# Fitting a minibinder to a Bacteroidota carrier domain

The surface this binder covers is mostly helical: a patch of leucine, isoleucine and alanine side chains, accompanied by glutamates and aspartates. It belongs to a carrier domain-containing protein from Bacteroidota, and the sequence here may be just one domain of it.

Target: MENFLEQMAEIMEVDSVKKEDAIQSFEAWDSLATLSIIALADEEYGVSLVNQEIIDSNTIEGLYNLIQSKK

Starting binder: SLKAEALDFLDDLFILGVKGIRRGPKMSVEEFLAEVDALKARYGGNPIVASIVEEFKRVWRAKKLTIRELRRLIKELMSRVRQ

Here is the predicted structure of the unmutated complex.
């Protein structure tokens, strides 16, 4: 979890994120942010995500749980 | 259209670039740029894609990009394609 929070902070261009944060609430949220998340899931966890799954996860924790469920 | 294909390529190039940055020293610059050429090949002889690749390679060779810098580069290239 900690490593995932650090990676999400990098993607969202902030110092840190909390697991409760809504993914769409960040100023850096855009189509490229979703592509960064897709790349992260593939490279770090070996998991394939699509855009709708990312949106449906709602929060950082929701996204992490989705990734873990697909491993 | 050539423009629509170039925008699709830029989505794929961004994903590849993020992966390249995350791999860091584990992947040489030339190994990464070979992957860029492989991606380019999937878009045929699209001259817009070819021009993008040449500029991207020049920038990538010039410095280590952060994800923020990569995002800005990709957004600029998308803007040029749309114009």
């Amino acid at each position: 979890m900690e490593n995932f929070l650090e990676q999400m902070a990098e993607i969202m261009e902030v110092d840190s994120v909390k697991k409760e944060d809504a993914i769409q609430s960040f100023e850096a949220w855009d189509s490229l942010a979703t592509l960064s998340i897709i790349a992260l899931a593939d490279e770090e966890y070996g998991v394939s995500l699509v855009n709708q799954e990312i949106i449906d996860s709602n929060t950082i924790e929701g996204l992490y749980n989705l990734i873990q469920s697909k491993k | 259209s050539l423009k629509a294909e170039a925008l699709d390529f830029l989505d794929d190039l961004f994903i590849l670039g993020v992966k390249g940055i995350r791999r860091g020293p584990k992947m040489s610059v030339e190994e990464f740029l070979a992957e860029v050429d492989a991606l380019k090949a999937r878009y045929g002889g699209n001259p817009i894609v070819a021009s993008i690749v040449e500029e991207f390679k020049r920038v990538w060779r010039a410095k280590k990009l952060t994800i923020r810098e990569l995002r800005r580069l990709i957004k600029e290239l998308m803007s040029r394609v749309r114009q």

The 83-residue binder meets the target with its first and fourth helices. Every structure and outcome here is predicted by computer, with nothing measured in a lab. Each step mutates the incumbent, the best design so far, and is compared with it.

1. Binder Phe14, in the first helix, rests on target Leu32, Leu35 and Ser36, while binder Met78, in the fourth, grazes Leu32. What verdict would you give F14Y with M78Y? Favourable: predicted binding goes up, and both mutations are kept. Tyr14 retains the old contacts and adds a hydrogen bond to target Ser36, and Tyr78 settles against target Leu32. Either the new bond or the fuller packing could be responsible.

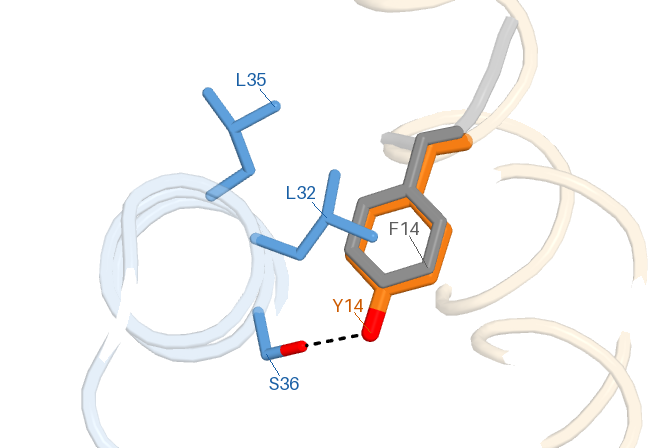
F14Y beside target Leu32, Leu35 and Ser36, with the old side chain gray, the new one orange and target residues blue. Each close-up shows one of several predicted models, with close polar atoms joined by dashes; a bond that most other predictions lack is treated as absent in the text.

2. Binder Val18 touches target Ala39. Binder Arg71, in the fourth helix, forms salt bridges with target Glu13 and Asp30, bonds to the Ala28 backbone and leans on Leu32. Is V18R with R71Q favourable or unfavourable? Unfavourable, by prediction, so the incumbent stays. Arg18 pairs with target Glu43, while Gln71 hydrogen-bonds to target Glu13 and the backbone of Glu10 and Ile11. Neutral bonds may be a poor substitute for charge here, though Arg18 could share the blame.

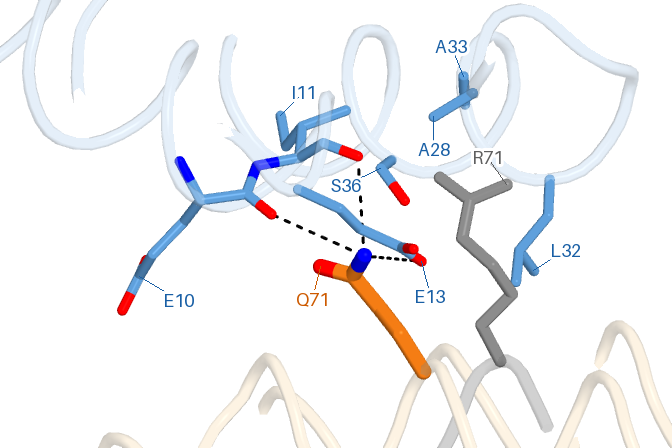
R71Q among target Glu10, Ile11, Glu13, Ala28 and Leu32.

3. Binder Arg71 and Lys75, a helical turn apart, both reach target Asp30 and Leu32. Would R71Y with K75R make a stronger or a weaker candidate? Far weaker, the prediction says, and the pair is dropped. The binder cannot be placed reliably, leaving no new contacts to read. Losing the charge at position 71 is a plausible cause.

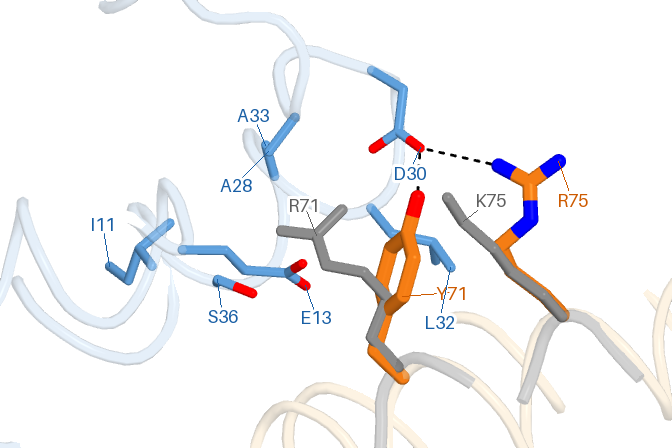
R71Y and K75R with target Glu13, Ala28, Asp30 and Leu32.

4. Binder Arg22, in the first helix, lies against target Gln7, Leu40 and Glu44 and pairs with Glu10. How would you judge R22L? Very favourable: predicted binding rises sharply, giving a new incumbent. Leu22 contacts target Gln7, Leu40 and Glu43, and binder Val18 now reaches target Ser36. A compact nonpolar side chain probably suits the Leu40 surface well enough to outweigh the lost salt bridge.

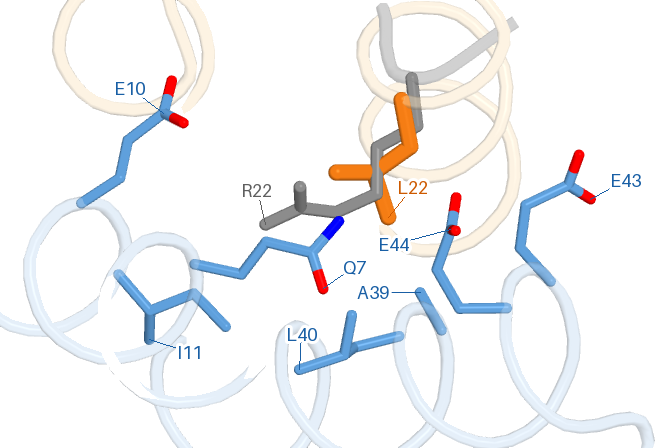
R22L near target Gln7, Glu10, Leu40, Glu43 and Glu44.

5. Binder Lys75 pairs with target Asp30 and, like binder Tyr78, touches target Leu32. Does K75Y with Y78V help or hurt? Neither; it looks neutral in the model, and the incumbent holds. Tyr75 hydrogen-bonds to Asp30 and still covers Leu32, while Val78 has no lasting target contact. The ring at position 78 seems dispensable in this setting.

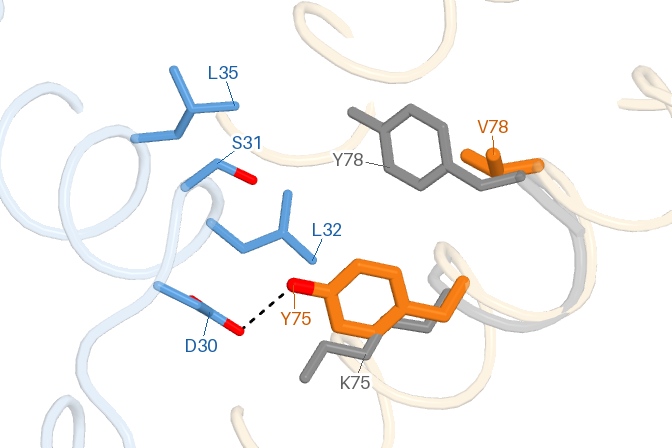
K75Y and Y78V beside target Asp30, Ser31, Leu32 and Leu35.

6. Binder Tyr14 hydrogen-bonds to target Ser36, and binder Arg23, late in the first helix, pairs with target Glu43. Would Y14F with R23E be stronger or weaker? Weaker, as modelled, so neither is kept. Phe14 preserves the packing without the hydrogen bond, and Glu23 brings a negative charge close to Glu43. Both changes could cost something.

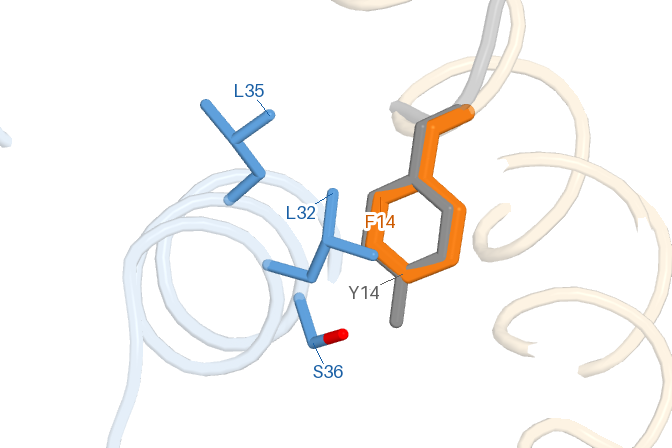
Y14F against target Leu32, Leu35 and Ser36.

7. In the binder's fourth helix, Ile67 touches target Glu10 and Ile74 touches target Leu32. What is your verdict on I67R with I74F? Favourable; computed binding goes up, and both join the incumbent. Arg67 bonds to target Gln7 and forms a salt bridge with Glu10, whereas Phe74 only brushes Leu32. Binder Arg71 also trades target Asp30 for Glu10. Better charge matching may contribute, but the mutations' effects cannot be separated.

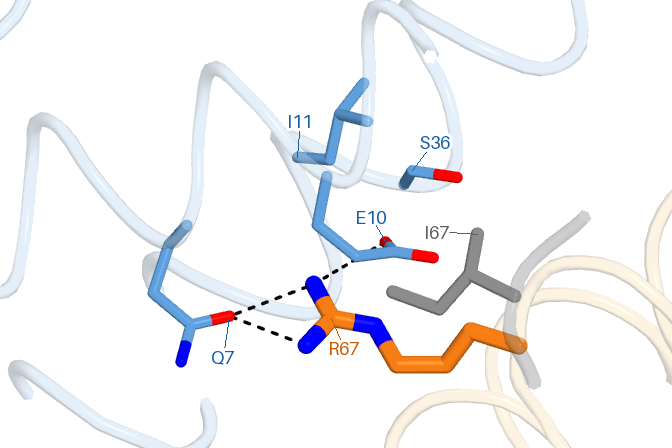
I67R with target Gln7, Glu10, Ile11 and Ser36.

8. Binder Arg67 now engages target Gln7 and Glu10, while binder Leu73 makes no consistent target contact. Is R67I with L73Y favourable or unfavourable? Neither, by prediction, and the incumbent remains. Ile67 keeps only the packing against Glu10, and Tyr73 stays off the interface. This casts doubt on Arg67's polar contacts as the source of the previous gain.

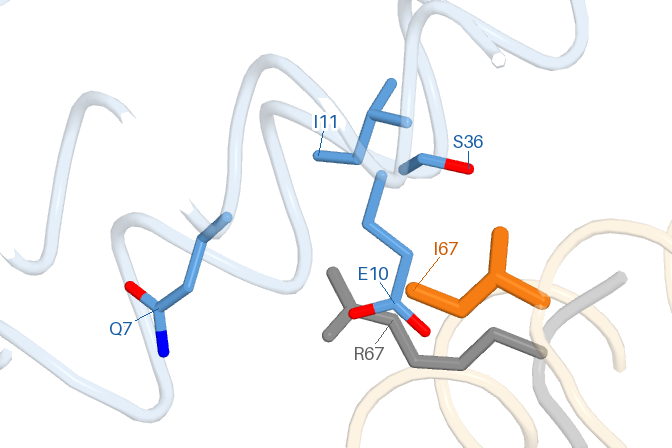
R67I with target Gln7, Glu10, Ile11 and Ser36.

9. Binder Tyr14 spans target Leu32, Leu35 and Ser36, and binder Arg67 holds target Gln7 and Glu10. Would Y14T with R67T give a stronger or a weaker candidate? Much weaker in the model, and it is discarded. Thr14 reaches only Leu35, and Thr67 merely rests against Glu10. Since removing Arg67 is tolerated in step 8, the missing aromatic ring is the likelier cause.

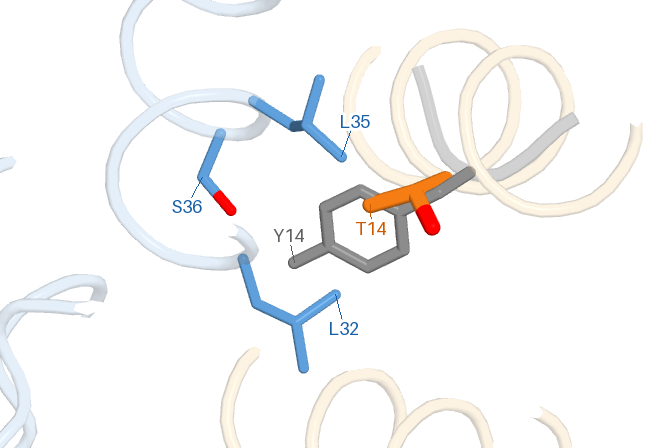
Y14T beside target Leu32, Leu35 and Ser36.

10. Binder Ile15, in the first helix, sits on target Leu35 and Ala39, and binder Lys75 meets target Asp30 and Leu32. How would you rate I15L with K75D? Unfavourable; predicted binding goes down, and the incumbent stands. Leu15 shifts to target Ile38 and Ala39, while Asp75 loses the salt bridge and scarcely reaches Leu32. The charge reversal, the shifted packing or both may be at fault.

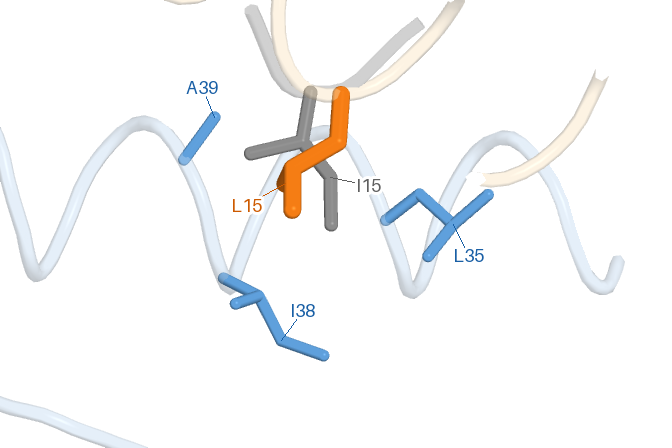
I15L near target Leu35, Ile38 and Ala39.

11. Binder Pro25 and Met27 lie in a loop, with no persistent target contact. Is P25R with M27Q helpful or harmful? Helpful, according to the prediction, and both are carried forward. Neither new residue engages the target, although binder Arg71 regains contact with target Leu32. The contacts do not really explain the gain; long-range attraction to an acidic target is one possibility.

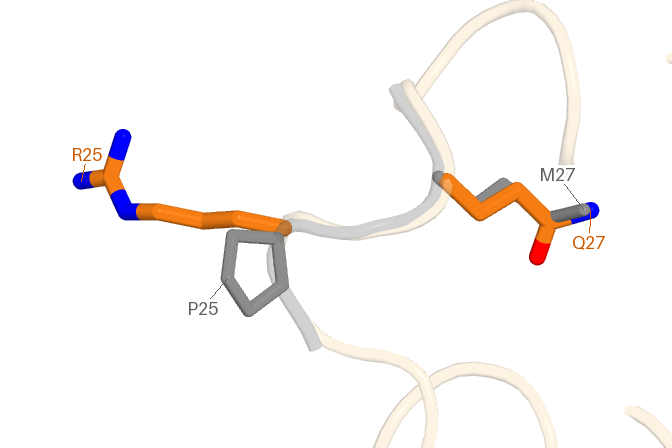
P25R and M27Q, with no target residue near enough to be drawn.

12. Binder Tyr78 lies against target Leu32. Would Y78K be a stronger or a weaker candidate? Neither; it is predicted to be about equivalent, and Tyr78 stays. Lys78 only skims target Ser31 and Leu32, again suggesting that packing from this position matters little.

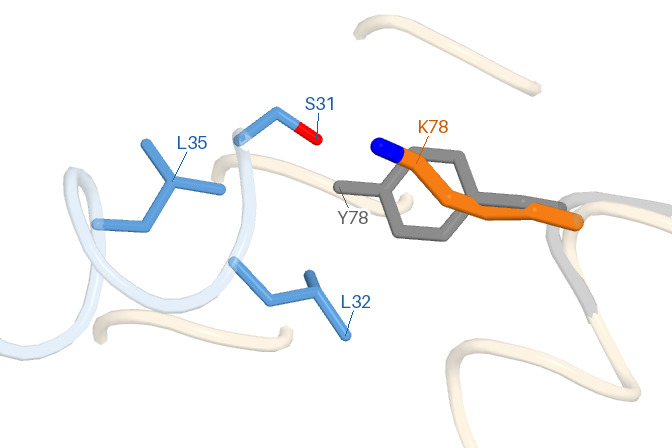
Y78K beside target Ser31, Leu32 and Leu35.

13. Binder Arg23 forms a salt bridge with target Glu43, and binder Tyr78 touches target Leu32. What verdict would you give R23N with Y78F? Unfavourable; modelled binding falls, and the pair is set aside. Asn23 touches Glu43 without the salt bridge, while Phe78 still covers Leu32. Given how tolerant position 78 appears, the lost charge is the better suspect.

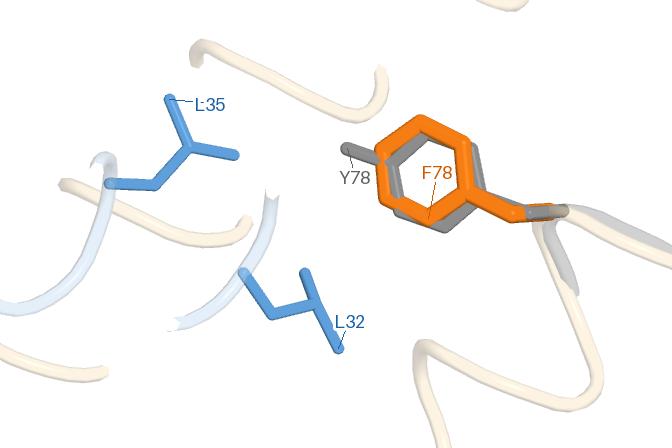
Y78F with target Leu32 and Leu35.

14. Binder Arg23 pairs with target Glu43, and binder Lys75 with target Asp30. Is R23D with K75R favourable or unfavourable? Unfavourable in the prediction, leaving the incumbent unchanged. Arg75 keeps the lysine's contacts and adds a salt bridge to target Glu13, but Asp23 sets acid beside acid at Glu43. That repulsion probably outweighs anything Arg75 offers.

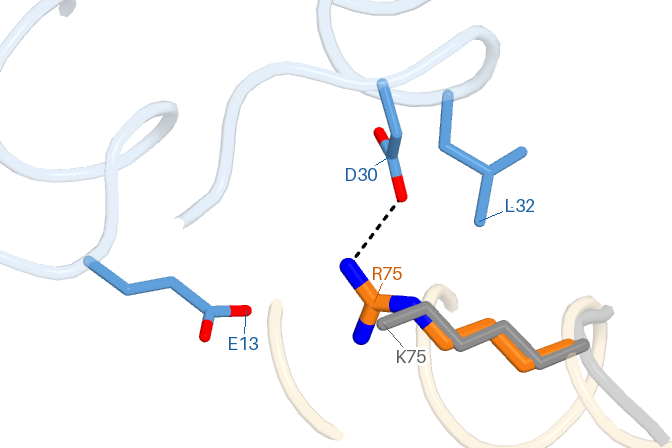
K75R among target Glu13, Asp30 and Leu32.

15. Binder Arg67 hydrogen-bonds to target Gln7 and pairs with Glu10. Would R67L alone be stronger or weaker? Neither; computed binding is about the same, so Arg67 remains. Leu67 still lies against Glu10, and binder Arg71 turns from that residue to target Asp30 and the Ala28 backbone. Charge at position 67 seems optional, perhaps because Arg71 has alternative partners.

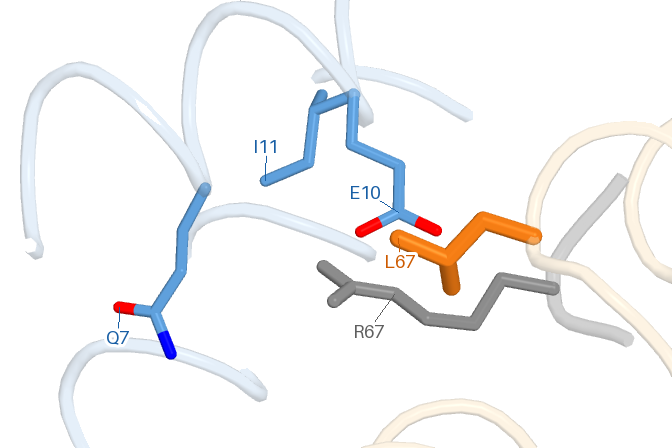
R67L near target Gln7, Glu10 and Ile11.

16. Binder Arg67 contacts target Gln7 and Glu10, and its neighbour Arg68 forms a salt bridge with target Glu13. How would you judge R67Y with R68E? Unfavourable; expected binding drops, and neither is adopted. Tyr67 bonds to Gln7 and touches target Glu10 and Ile11, while Glu68 faces the like charge of Glu13. Position 67 accepts uncharged residues elsewhere, so the reversal at 68 is the more probable cause.

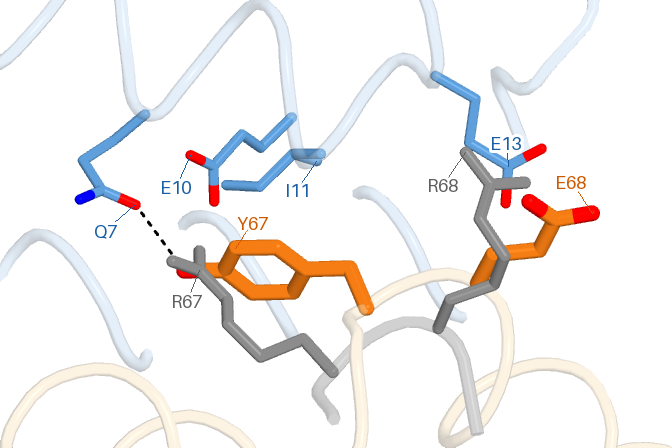
R67Y and R68E with target Gln7, Glu10, Ile11 and Glu13.

17. Binder Arg23 lies along target Glu43 and pairs with its charge. Does R23K help or hurt? Neither; the prediction looks neutral, and the incumbent keeps its arginine. Lys23 preserves both the packing and the salt bridge, suggesting that positive charge matters more here than the exact side chain.

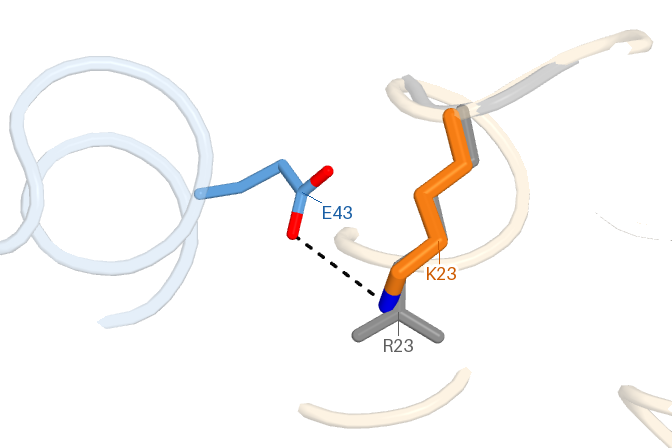
R23K beside target Glu43.

18. Binder Asp11, in the first helix, touches target Leu35, while binder Arg71 pairs with target Glu10 and Glu13 and leans on Leu32. Would D11A with R71D be stronger or weaker? Far weaker, as predicted by the model, and it is rejected. Ala11 still touches Leu35, but Asp71 loses the salt bridges and sits near the negative Glu13. Binder Arg67 also lets go of target Gln7 and Glu10, so repulsion plausibly unsettles this stretch of helix.

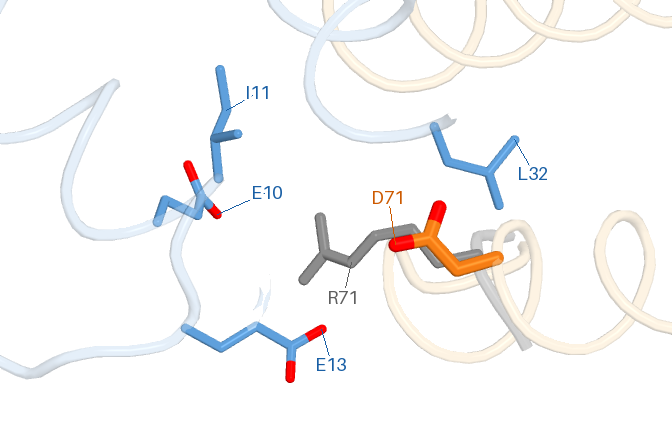
R71D among target Glu10, Ile11, Glu13 and Leu32.

19. Binder Lys19, in the first helix, runs along target Ala39 and Glu43 and pairs with Asp42, while binder Arg68 pairs with target Glu13. What is your verdict on K19N with R68M? Very unfavourable; predicted binding falls steeply, and the incumbent stays. Asn19 hardly reaches the lysine's partners, and Met68 touches Glu13 without a salt bridge. Removing charge pairs from both helices at once may account for the size of the loss.

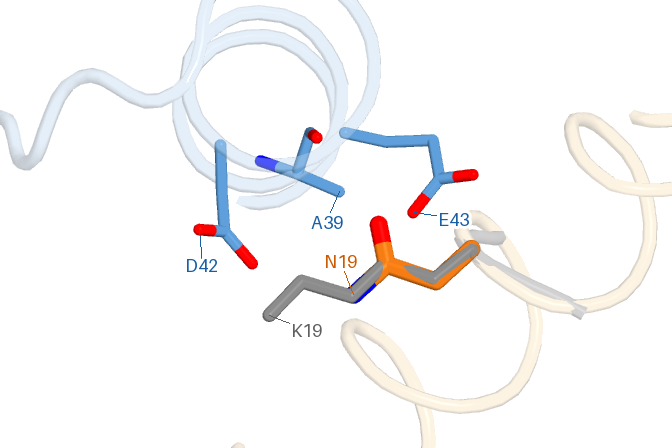
K19N near target Ala39, Asp42 and Glu43.

The best design overall is the incumbent from step 11, carrying F14Y, R22L, P25R, M27Q, I67R, I74F and M78Y. It is predicted to bind far better than the start, and its interface is modelled with confidence.

Final binder: SLKAEALDFLDDLYILGVKGILRGRKQSVEEFLAEVDALKARYGGNPIVASIVEEFKRVWRAKKLTRRELRRLFKELYSRVRQ

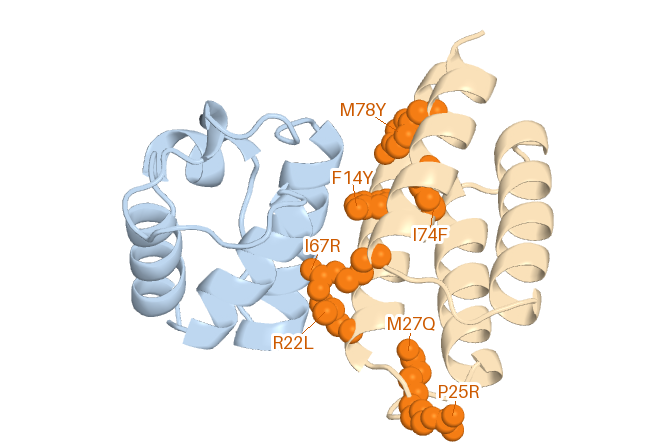
The final complex, with the target pale blue, the binder pale orange and side chains that differ from the start as orange spheres.

The predictions favour a binder that covers the target's nonpolar patch and meets the nearby acids with positive charge. On the binder's first helix, the clearest preference is leucine over arginine at position 22, against target Leu40, the only gain traced to a single mutation. Position 14 appears to want an aromatic ring across target Leu32 and Leu35, with tyrosine adding a bond to Ser36. Binder Ile15 and Val18 complete the packing around target Ala39.

Around that patch, the favoured designs keep binder Lys19 by target Asp42, arginine or lysine at 23 by target Glu43, Arg68 by target Glu13, and Arg71 within reach of target Glu10, Glu13 or Asp30. Most of this evidence comes from paired mutations, so the individual contributions are inferred. Binder positions 67 and 78 are more forgiving, and position 75 can apparently exchange its salt bridge for a tyrosine hydrogen bond.

The predictions argue against acidic residues at binder positions 23, 68, 71 and 75, against shrinking position 14 or replacing Arg71, and against neutralising 19 and 68 together. They also caution against pursuing salt bridges everywhere: the largest predicted gain comes from giving one up for a nonpolar side chain.